Interviewer: The target is a two-component sensor histidine kinase protein from Burkholderiaceae.

Target sequence: MLADEDPECAESWTAVLRSNGWNVVLAPDGATALLLARQATPDLLITDLNMPNMDGLSLCLAFRADPALVTVPIILASGDPLPGDAITTSHDFFLQKPVGPMMLVAAIAALAMPKKP

Starting minibinder: MLEFRAPGYRLTMEIRRLKDGYRLRRAFLDADGLESILVNIVRPERLEEVRRKHMRVYRILRDKIKAAQ

The predicted pose of the binder on its target:
């Protein structure tokens, strides 16, 4: 799942992910992302930090509070660097925008690749 | 600091100690000159878990670079 209100970033990242074999569900804000995730649990969430209505941190907290979503890997992304006190508690990775296609794919694969028994 | 280089590519990782934890920063410079940055700031008890995830990203990127050579 990709939660991002920027249509240029959403289009670019969706194209990269789909060409690498990922099914992408796009949400324009955190409230829509949460609604869609409750209807069908995603294998991974990528969310922008700055979104209208429900920001990326609030979305992470909502995922971790829902038993059906609590284990979903989460990537946060922002054009702003992480503040020095932004400890990783509810997300798995932070990507500072801009992000190239190889890094995006590698970060997702590191978190969401099926583990063979 | 860990570094991997190939023609047109540079992949680095830095772990820096902070007052209350660690900052893990992975930087990847691709052939188009775009630098991508992956960051975590973690408490000490989570350093091993997060370091392993960053190593997974490194191995995946390294393998993709080799396939592109």
């Amino acid at each position: 799942m990709l939660a991002d209100e920027d249509p240029e970033c959403a289009e670019s990242w969706t194209a990269v992910l789909r060409s690498n074999g990922w099914n992408v569900v796009l949400a324009p804000d955190g409230a829509t992302a949460l609604l869609l995730a409750r209807q069908a649990t995603p294998d991974l969430l990528i969310t922008d930090l700055n979104m209208p209505n429900m920001d990326g941190l609030s979305l992470c907290l909502a995922f971790r509070a829902d038993p059906a979503l609590v284990t979903v890997p989460i990537i946060l992304a922002s054009g702003d660097p992480l503040p020095g006190d932004a400890i990783t508690t509810s997300h798995d990775f932070f990507l500072q925008k801009p992000v190239g296609p190889m890094m995006l794919v590698a970060a997702i694969a590191a978190l969401a690749m099926p583990k063979k028994p | 600091m860990l570094e991997f280089r190939a023609p047109g590519y540079r992949l680095t990782m830095e772990i820096r100690r902070l007052k209350d934890g660690y900052r893990l920063r992975r930087a990847f410079l691709d052939a188009d000159g775009l630098e991508s940055i992956l960051v975590n700031i973690v408490r000490p008890e989570r350093l091993e878990e997060v370091r392993r995830k960053h190593m997974r990203v490194y191995r995946i990127l390294r393998d993709k670079i080799k396939a592109a050579q």

Designer: Every structure and outcome here is a computed prediction, with no binding measured.

Interviewer: What do S36E and V57L do to the starting binder?

Designer: Ser36, on strand 4, touches target Val99 and Met103 and hydrogen-bonds to Gly100's backbone; Val57, on the helix, meets target Phe93. Predicted affinity falls. Both replacements keep those contacts, and leucine adds target Ala106 and Ala107, but binder Glu49 now lies near target Asp92, possibly causing repulsion.

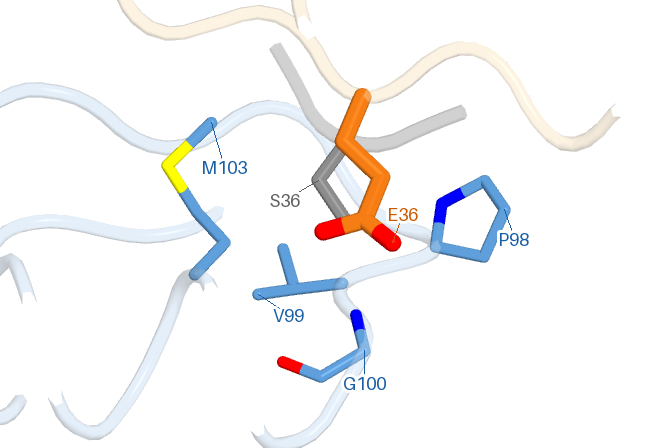
S36E, with the old side chain gray, the new one orange, and target Pro98, Val99, Gly100 and Met103 blue. These views use one predicted model apiece and draw its polar contacts as dashes; the description keeps to bonds found in a majority of the models.

Interviewer: And R43P, at a loop residue resting against target Ile87?

Designer: Predicted affinity holds steady, so the start remains the incumbent. Proline keeps that contact and adds target Thr89, perhaps offsetting hydrogen bonds lost nearby at Thr88.

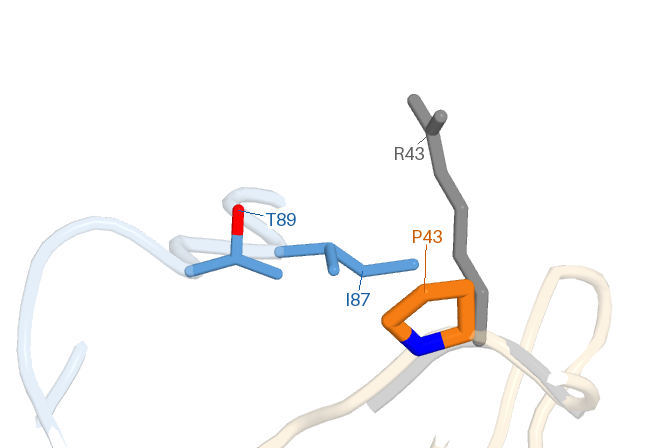
R43P beside target Ile87 and Thr89.

Interviewer: What about V39L with L61W?

Designer: Val39, on strand 4, touches target Leu82 and pairs with Phe94's backbone; helical Leu61 meets target Met102, Met103 and Ala106. This mutant's predicted affinity falls. The new leucine adds packing against target Phe94, but tryptophan retains only Met102, suggesting it fits poorly against the target helix.

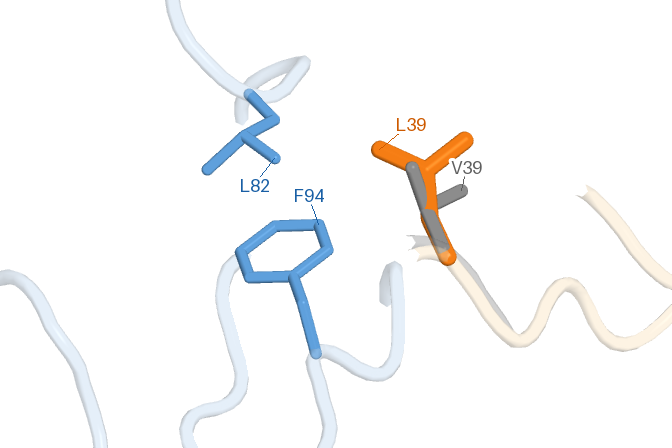
V39L with target Leu82 and Phe94.

Interviewer: On strand 3, Arg26 grazes target Met103, while Phe28 contacts target Met102 and Met103. How do R26V and F28L fare?

Designer: Predicted affinity rises, making this the incumbent. Valine still grazes target Met103, and leucine keeps only Met102. Elsewhere, binder Leu38, Val39 and Asn40 gain packing against target Ala107, Phe94 and Thr88, respectively. The smaller pair may let neighbouring strand 4 settle better.

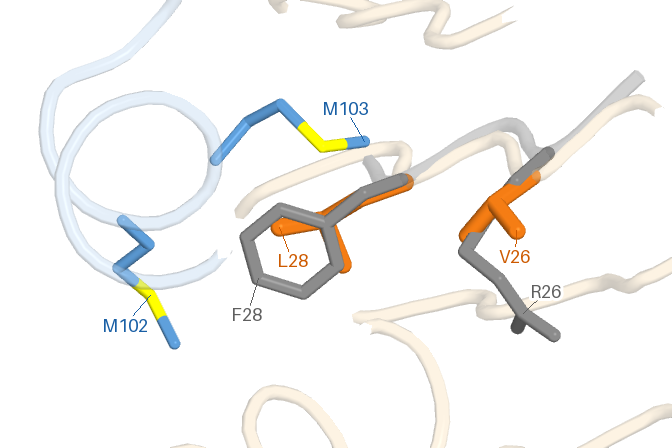
F28L and R26V near target Met102 and Met103.

Interviewer: Then L28Y and V39A, where the leucine touches target Met102 and the valine touches target Leu82 and Phe94?

Designer: Predicted affinity is about level, and the incumbent stays. Tyrosine keeps the methionine contact; alanine loses its packing but preserves the backbone bond to target Phe94, which may matter more here.

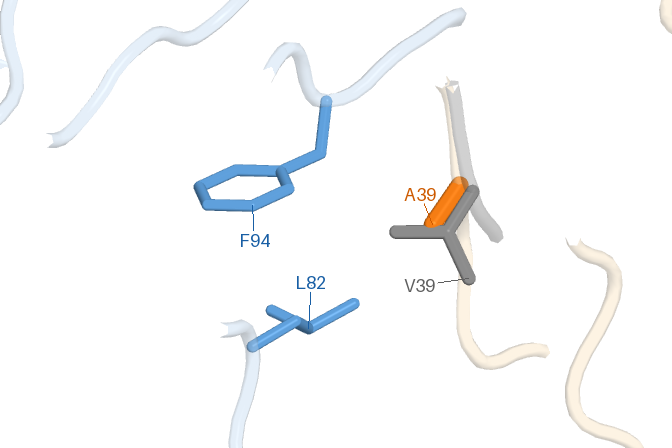
V39A beside target Leu82 and Phe94.

Interviewer: What happens with I37M and N40L, both on strand 4?

Designer: Ile37 pairs backbones with target Gln96; Asn40 hydrogen-bonds to target Thr88 and Asp92's backbone and touches Phe93. Predicted affinity hardly moves, so neither is kept. Methionine preserves the pairing, and leucine lies against the asparagine's former partners, possibly compensating for the missing hydrogen bonds.

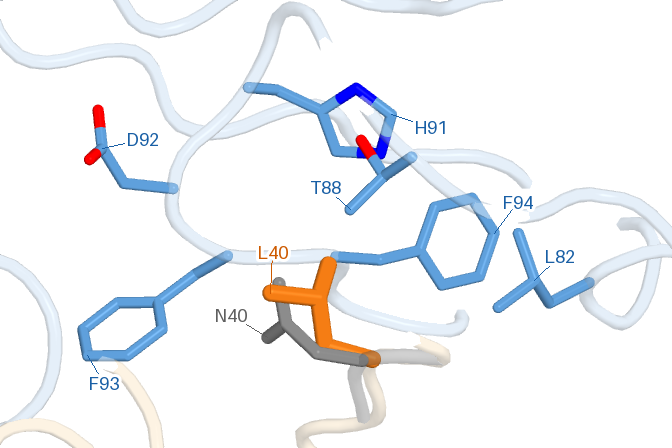
N40L among target residues including Thr88, Asp92 and Phe93.

Interviewer: And L38V with I65P?

Designer: Leu38, on strand 4, nestles among target Phe93, Leu95, Met103 and Ala107; helical Ile65 brushes target Met102. Predicted affinity falls. Valine no longer reaches target Ala107, and proline makes no lasting contact. Either the shorter reach or a disturbed helix could be responsible.

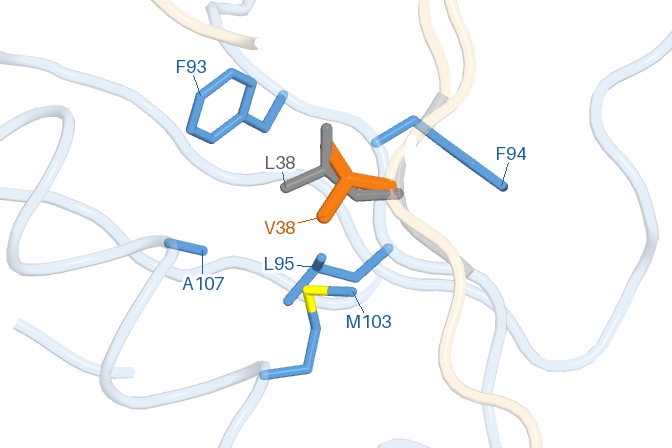
L38V with target Phe93, Leu95, Met103 and Ala107.

Interviewer: What of A27I, at a strand 3 position without a stable target contact?

Designer: Here predicted affinity rises, and the mutant becomes the incumbent. Isoleucine makes no stable contact either, so the interface offers no explanation. Its preference for strands might steady the binder's sheet.

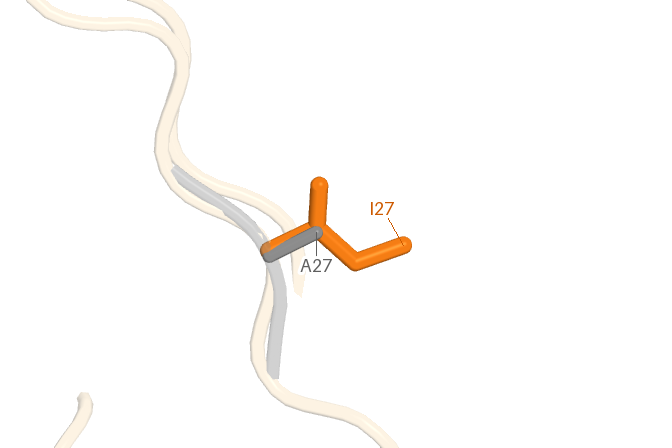
A27I, with no target residue close enough to draw.

Interviewer: How about S36Y and I41L along strand 4?

Designer: Ser36 bonds to target Gly100 and touches Met103; Ile41 contacts target Leu82, Ala86 and Ile87 and pairs with Thr88's backbone. Predicted affinity falls with this pair. Both replacements spread across more of the target, but both hydrogen bonds disappear, which may outweigh the added packing.

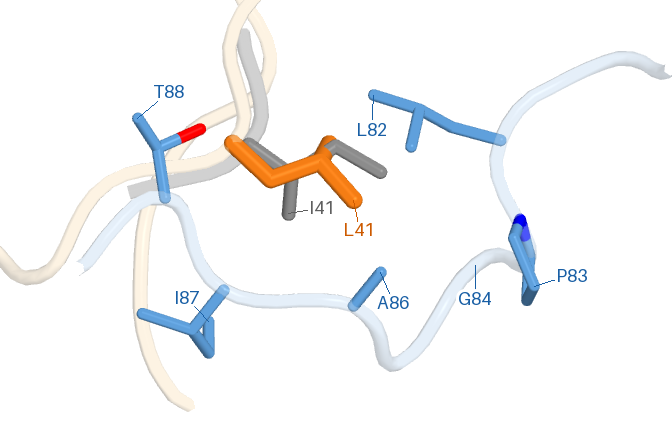
I41L beside target Leu82, Gly84, Ala86, Ile87 and Thr88.

Interviewer: Binder Leu38 occupies its hydrophobic pocket, while helical Lys53 forms a salt bridge with target Asp92 and touches Phe93. What do L38T and K53E do?

Designer: Predicted affinity falls. Threonine bonds to target Phe94's backbone but keeps only Met103 from the pocket. Glutamate still touches target Phe93, without the salt bridge. Either loss could be costly.

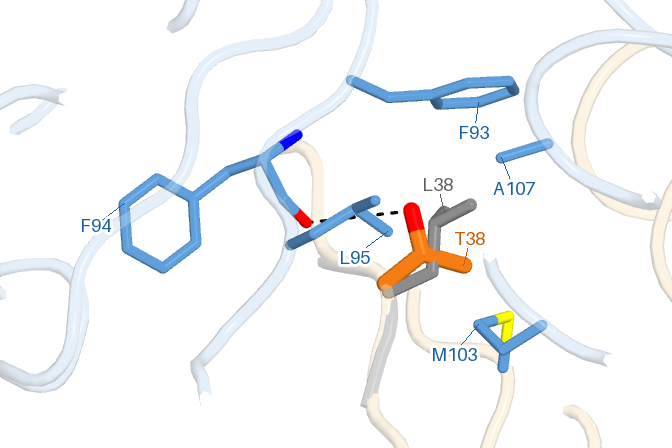
L38T with target Phe93, Phe94, Leu95, Met103 and Ala107.

Interviewer: And R46E, where the helical arginine hydrogen-bonds to target Thr88's backbone?

Designer: There is little change in predicted affinity, and the incumbent stands. Glutamate loses the bond and only skims target Thr89, suggesting that bond is dispensable.

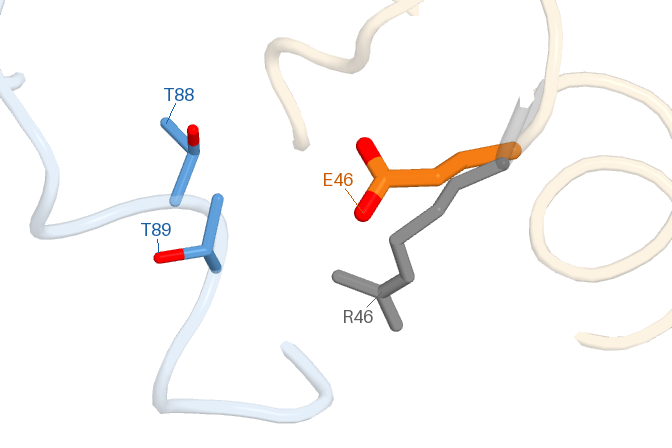
R46E near target Thr88 and Thr89.

Interviewer: What does L38A alone do in the pocket of target Phe93, Leu95, Met103 and Ala107?

Designer: Predicted affinity falls. Alanine reaches only target Met103, probably leaving empty the hydrophobic space that leucine fills.

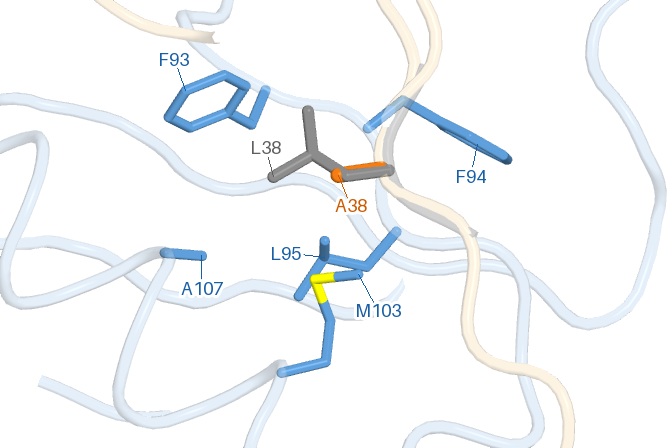
L38A facing target Phe93, Leu95, Met103 and Ala107.

Interviewer: Take I37Y and L61M, with the isoleucine paired to target Gln96 and the leucine against target Met102, Met103 and Ala106.

Designer: Predicted affinity stays much the same, and neither is adopted. Those contacts all survive. Backbone pairing seems to tolerate different side chains at binder position 37, and flexible methionine can apparently stand in for leucine.

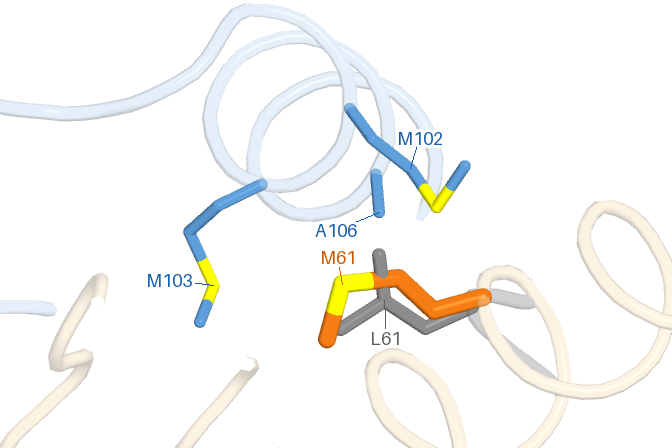
L61M against target Met102, Met103 and Ala106.

Interviewer: What about V42H, where the strand 4 valine just brushes target Ile87?

Designer: That gives a fall in predicted affinity. Histidine has no persistent target contact, binder Leu38 loses target Ala107, and binder Asn40 loses target Phe93. The substitution may shift how the strand sits.

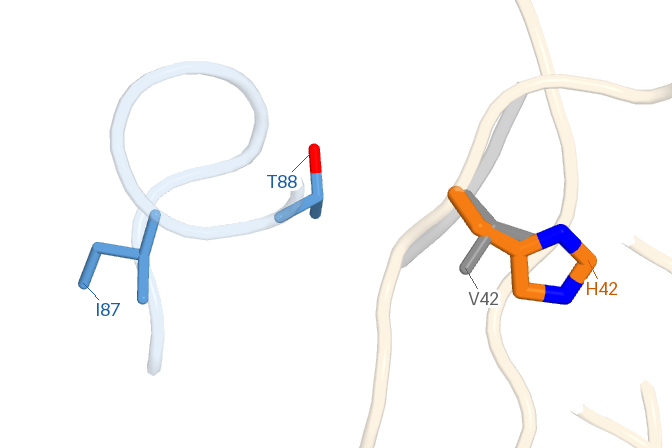
V42H near target Ile87 and Thr88.

Interviewer: And I15E on strand 2 with K19P in a loop, where neither original residue steadily contacts the target?

Designer: Predicted affinity rises, and both enter the incumbent. The replacements also stay off the target, so contacts cannot explain it. Proline might stiffen the loop, or glutamate suit the binder's many positive charges, but their effects are not separated.

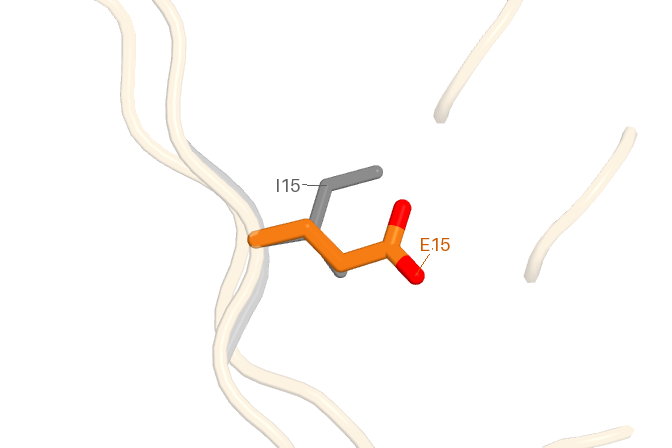
I15E, with no target residue near enough to show.

Interviewer: How does L38Y fare, replacing the leucine among target Phe93, Leu95, Met103 and Ala107?

Designer: Predicted affinity falls sharply. Tyrosine keeps all but target Ala107, while binder His54 loses target Phe93. The rigid ring and polar hydroxyl probably suit this pocket poorly.

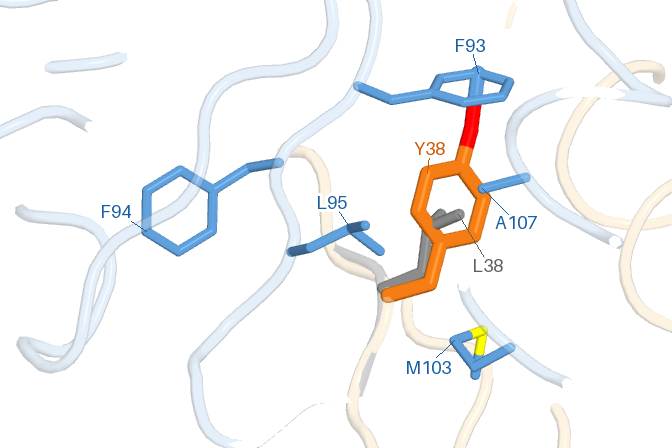
L38Y among target Phe93, Leu95, Met103 and Ala107.

Interviewer: Binder Glu35, on strand 4, grazes target Pro98, and binder Arg46 bonds to target Thr88. What comes of E35R with R46E?

Designer: Predicted affinity is essentially unchanged, leaving the incumbent in place. The new arginine likewise grazes target Pro98, and the glutamate only skims Ile87 and Thr88. Neither charge appears decisive.

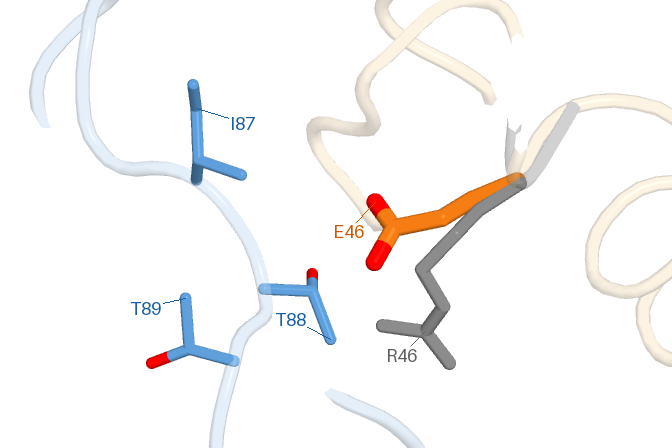
R46E with target Ile87, Thr88 and Thr89.

Interviewer: And L34I, at a strand 4 residue lying against target Pro98?

Designer: Predicted affinity stays level, so leucine remains. Isoleucine keeps that contact and adds target Gly100; either hydrophobic shape seems adequate.

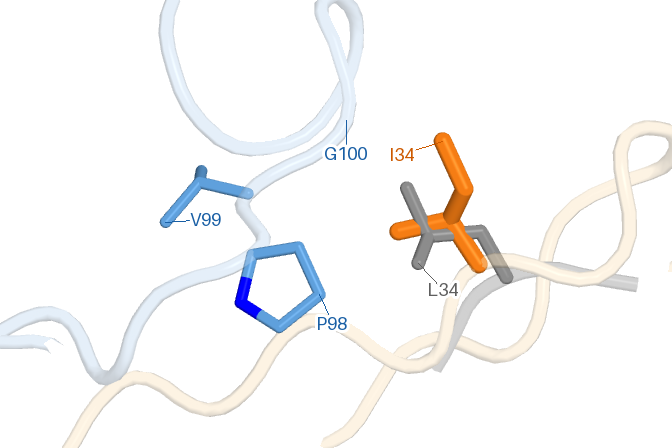
L34I beside target Pro98, Val99 and Gly100.

Interviewer: What about L38W and K64H, changing the pocket leucine and a helical lysine that touches target Met102?

Designer: The fall in predicted affinity is large. Histidine keeps target Met102, and tryptophan adds Leu111 to the pocket contacts, but binder Asn40 loses its bond to target Thr88 and binder Val57 loses target Phe93. The bulky ring may wedge the interface apart, consistent with L38Y, though histidine could contribute.

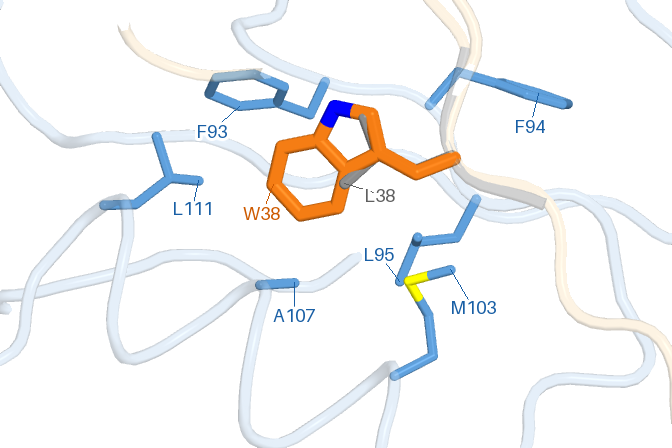
L38W among target Phe93, Leu95, Met103, Ala107 and Leu111.

Interviewer: Which design is best overall?

Designer: The incumbent carrying I15E, K19P, R26V, A27I and F28L. Its predicted affinity is far above the start's, and its interface is modelled with confidence.

Final sequence: MLEFRAPGYRLTMEERRLPDGYRLRVILLDADGLESILVNIVRPERLEEVRRKHMRVYRILRDKIKAAQ

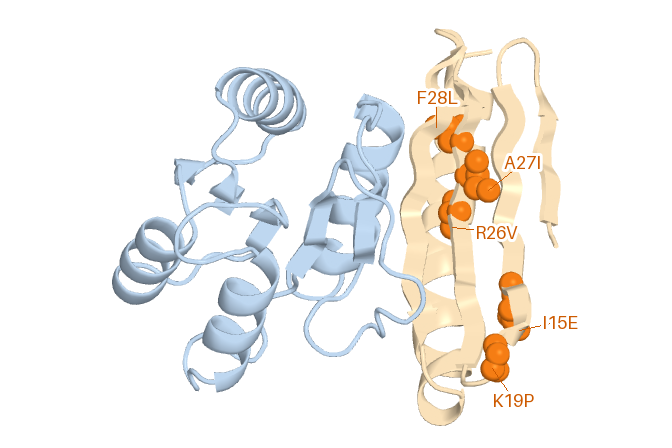
The final complex, with the target pale blue, the binder pale orange and side chains that differ from the start as orange spheres.

Interviewer: What does this target want from a binder?

Designer: The predictions favor a strand whose positions 37, 39 and 41 pair backbones with target Gln96, Phe94 and Thr88. The clearest side-chain preference is binder Leu38, among target Phe93, Leu95, Met103 and Ala107. Predicted affinity falls in mutants with smaller residues there, and falls further with aromatic ones.

Alongside, they favor a helix presenting hydrophobic Ile60 and Leu61 to the target helix around Ala106, with methionine tolerated at 61. Binder Ser36, Ile41 and Lys53 seem worth keeping for their hydrogen bonds and salt bridge, and tryptophan at 61 and proline at 65 worth avoiding, although that evidence comes from paired substitutions. Histidine at 42 is disfavored on its own.

Extra contacts alone do not reliably help. The predicted gains come from substitutions at the rim or away from the target, which may support the strand that carries the interface.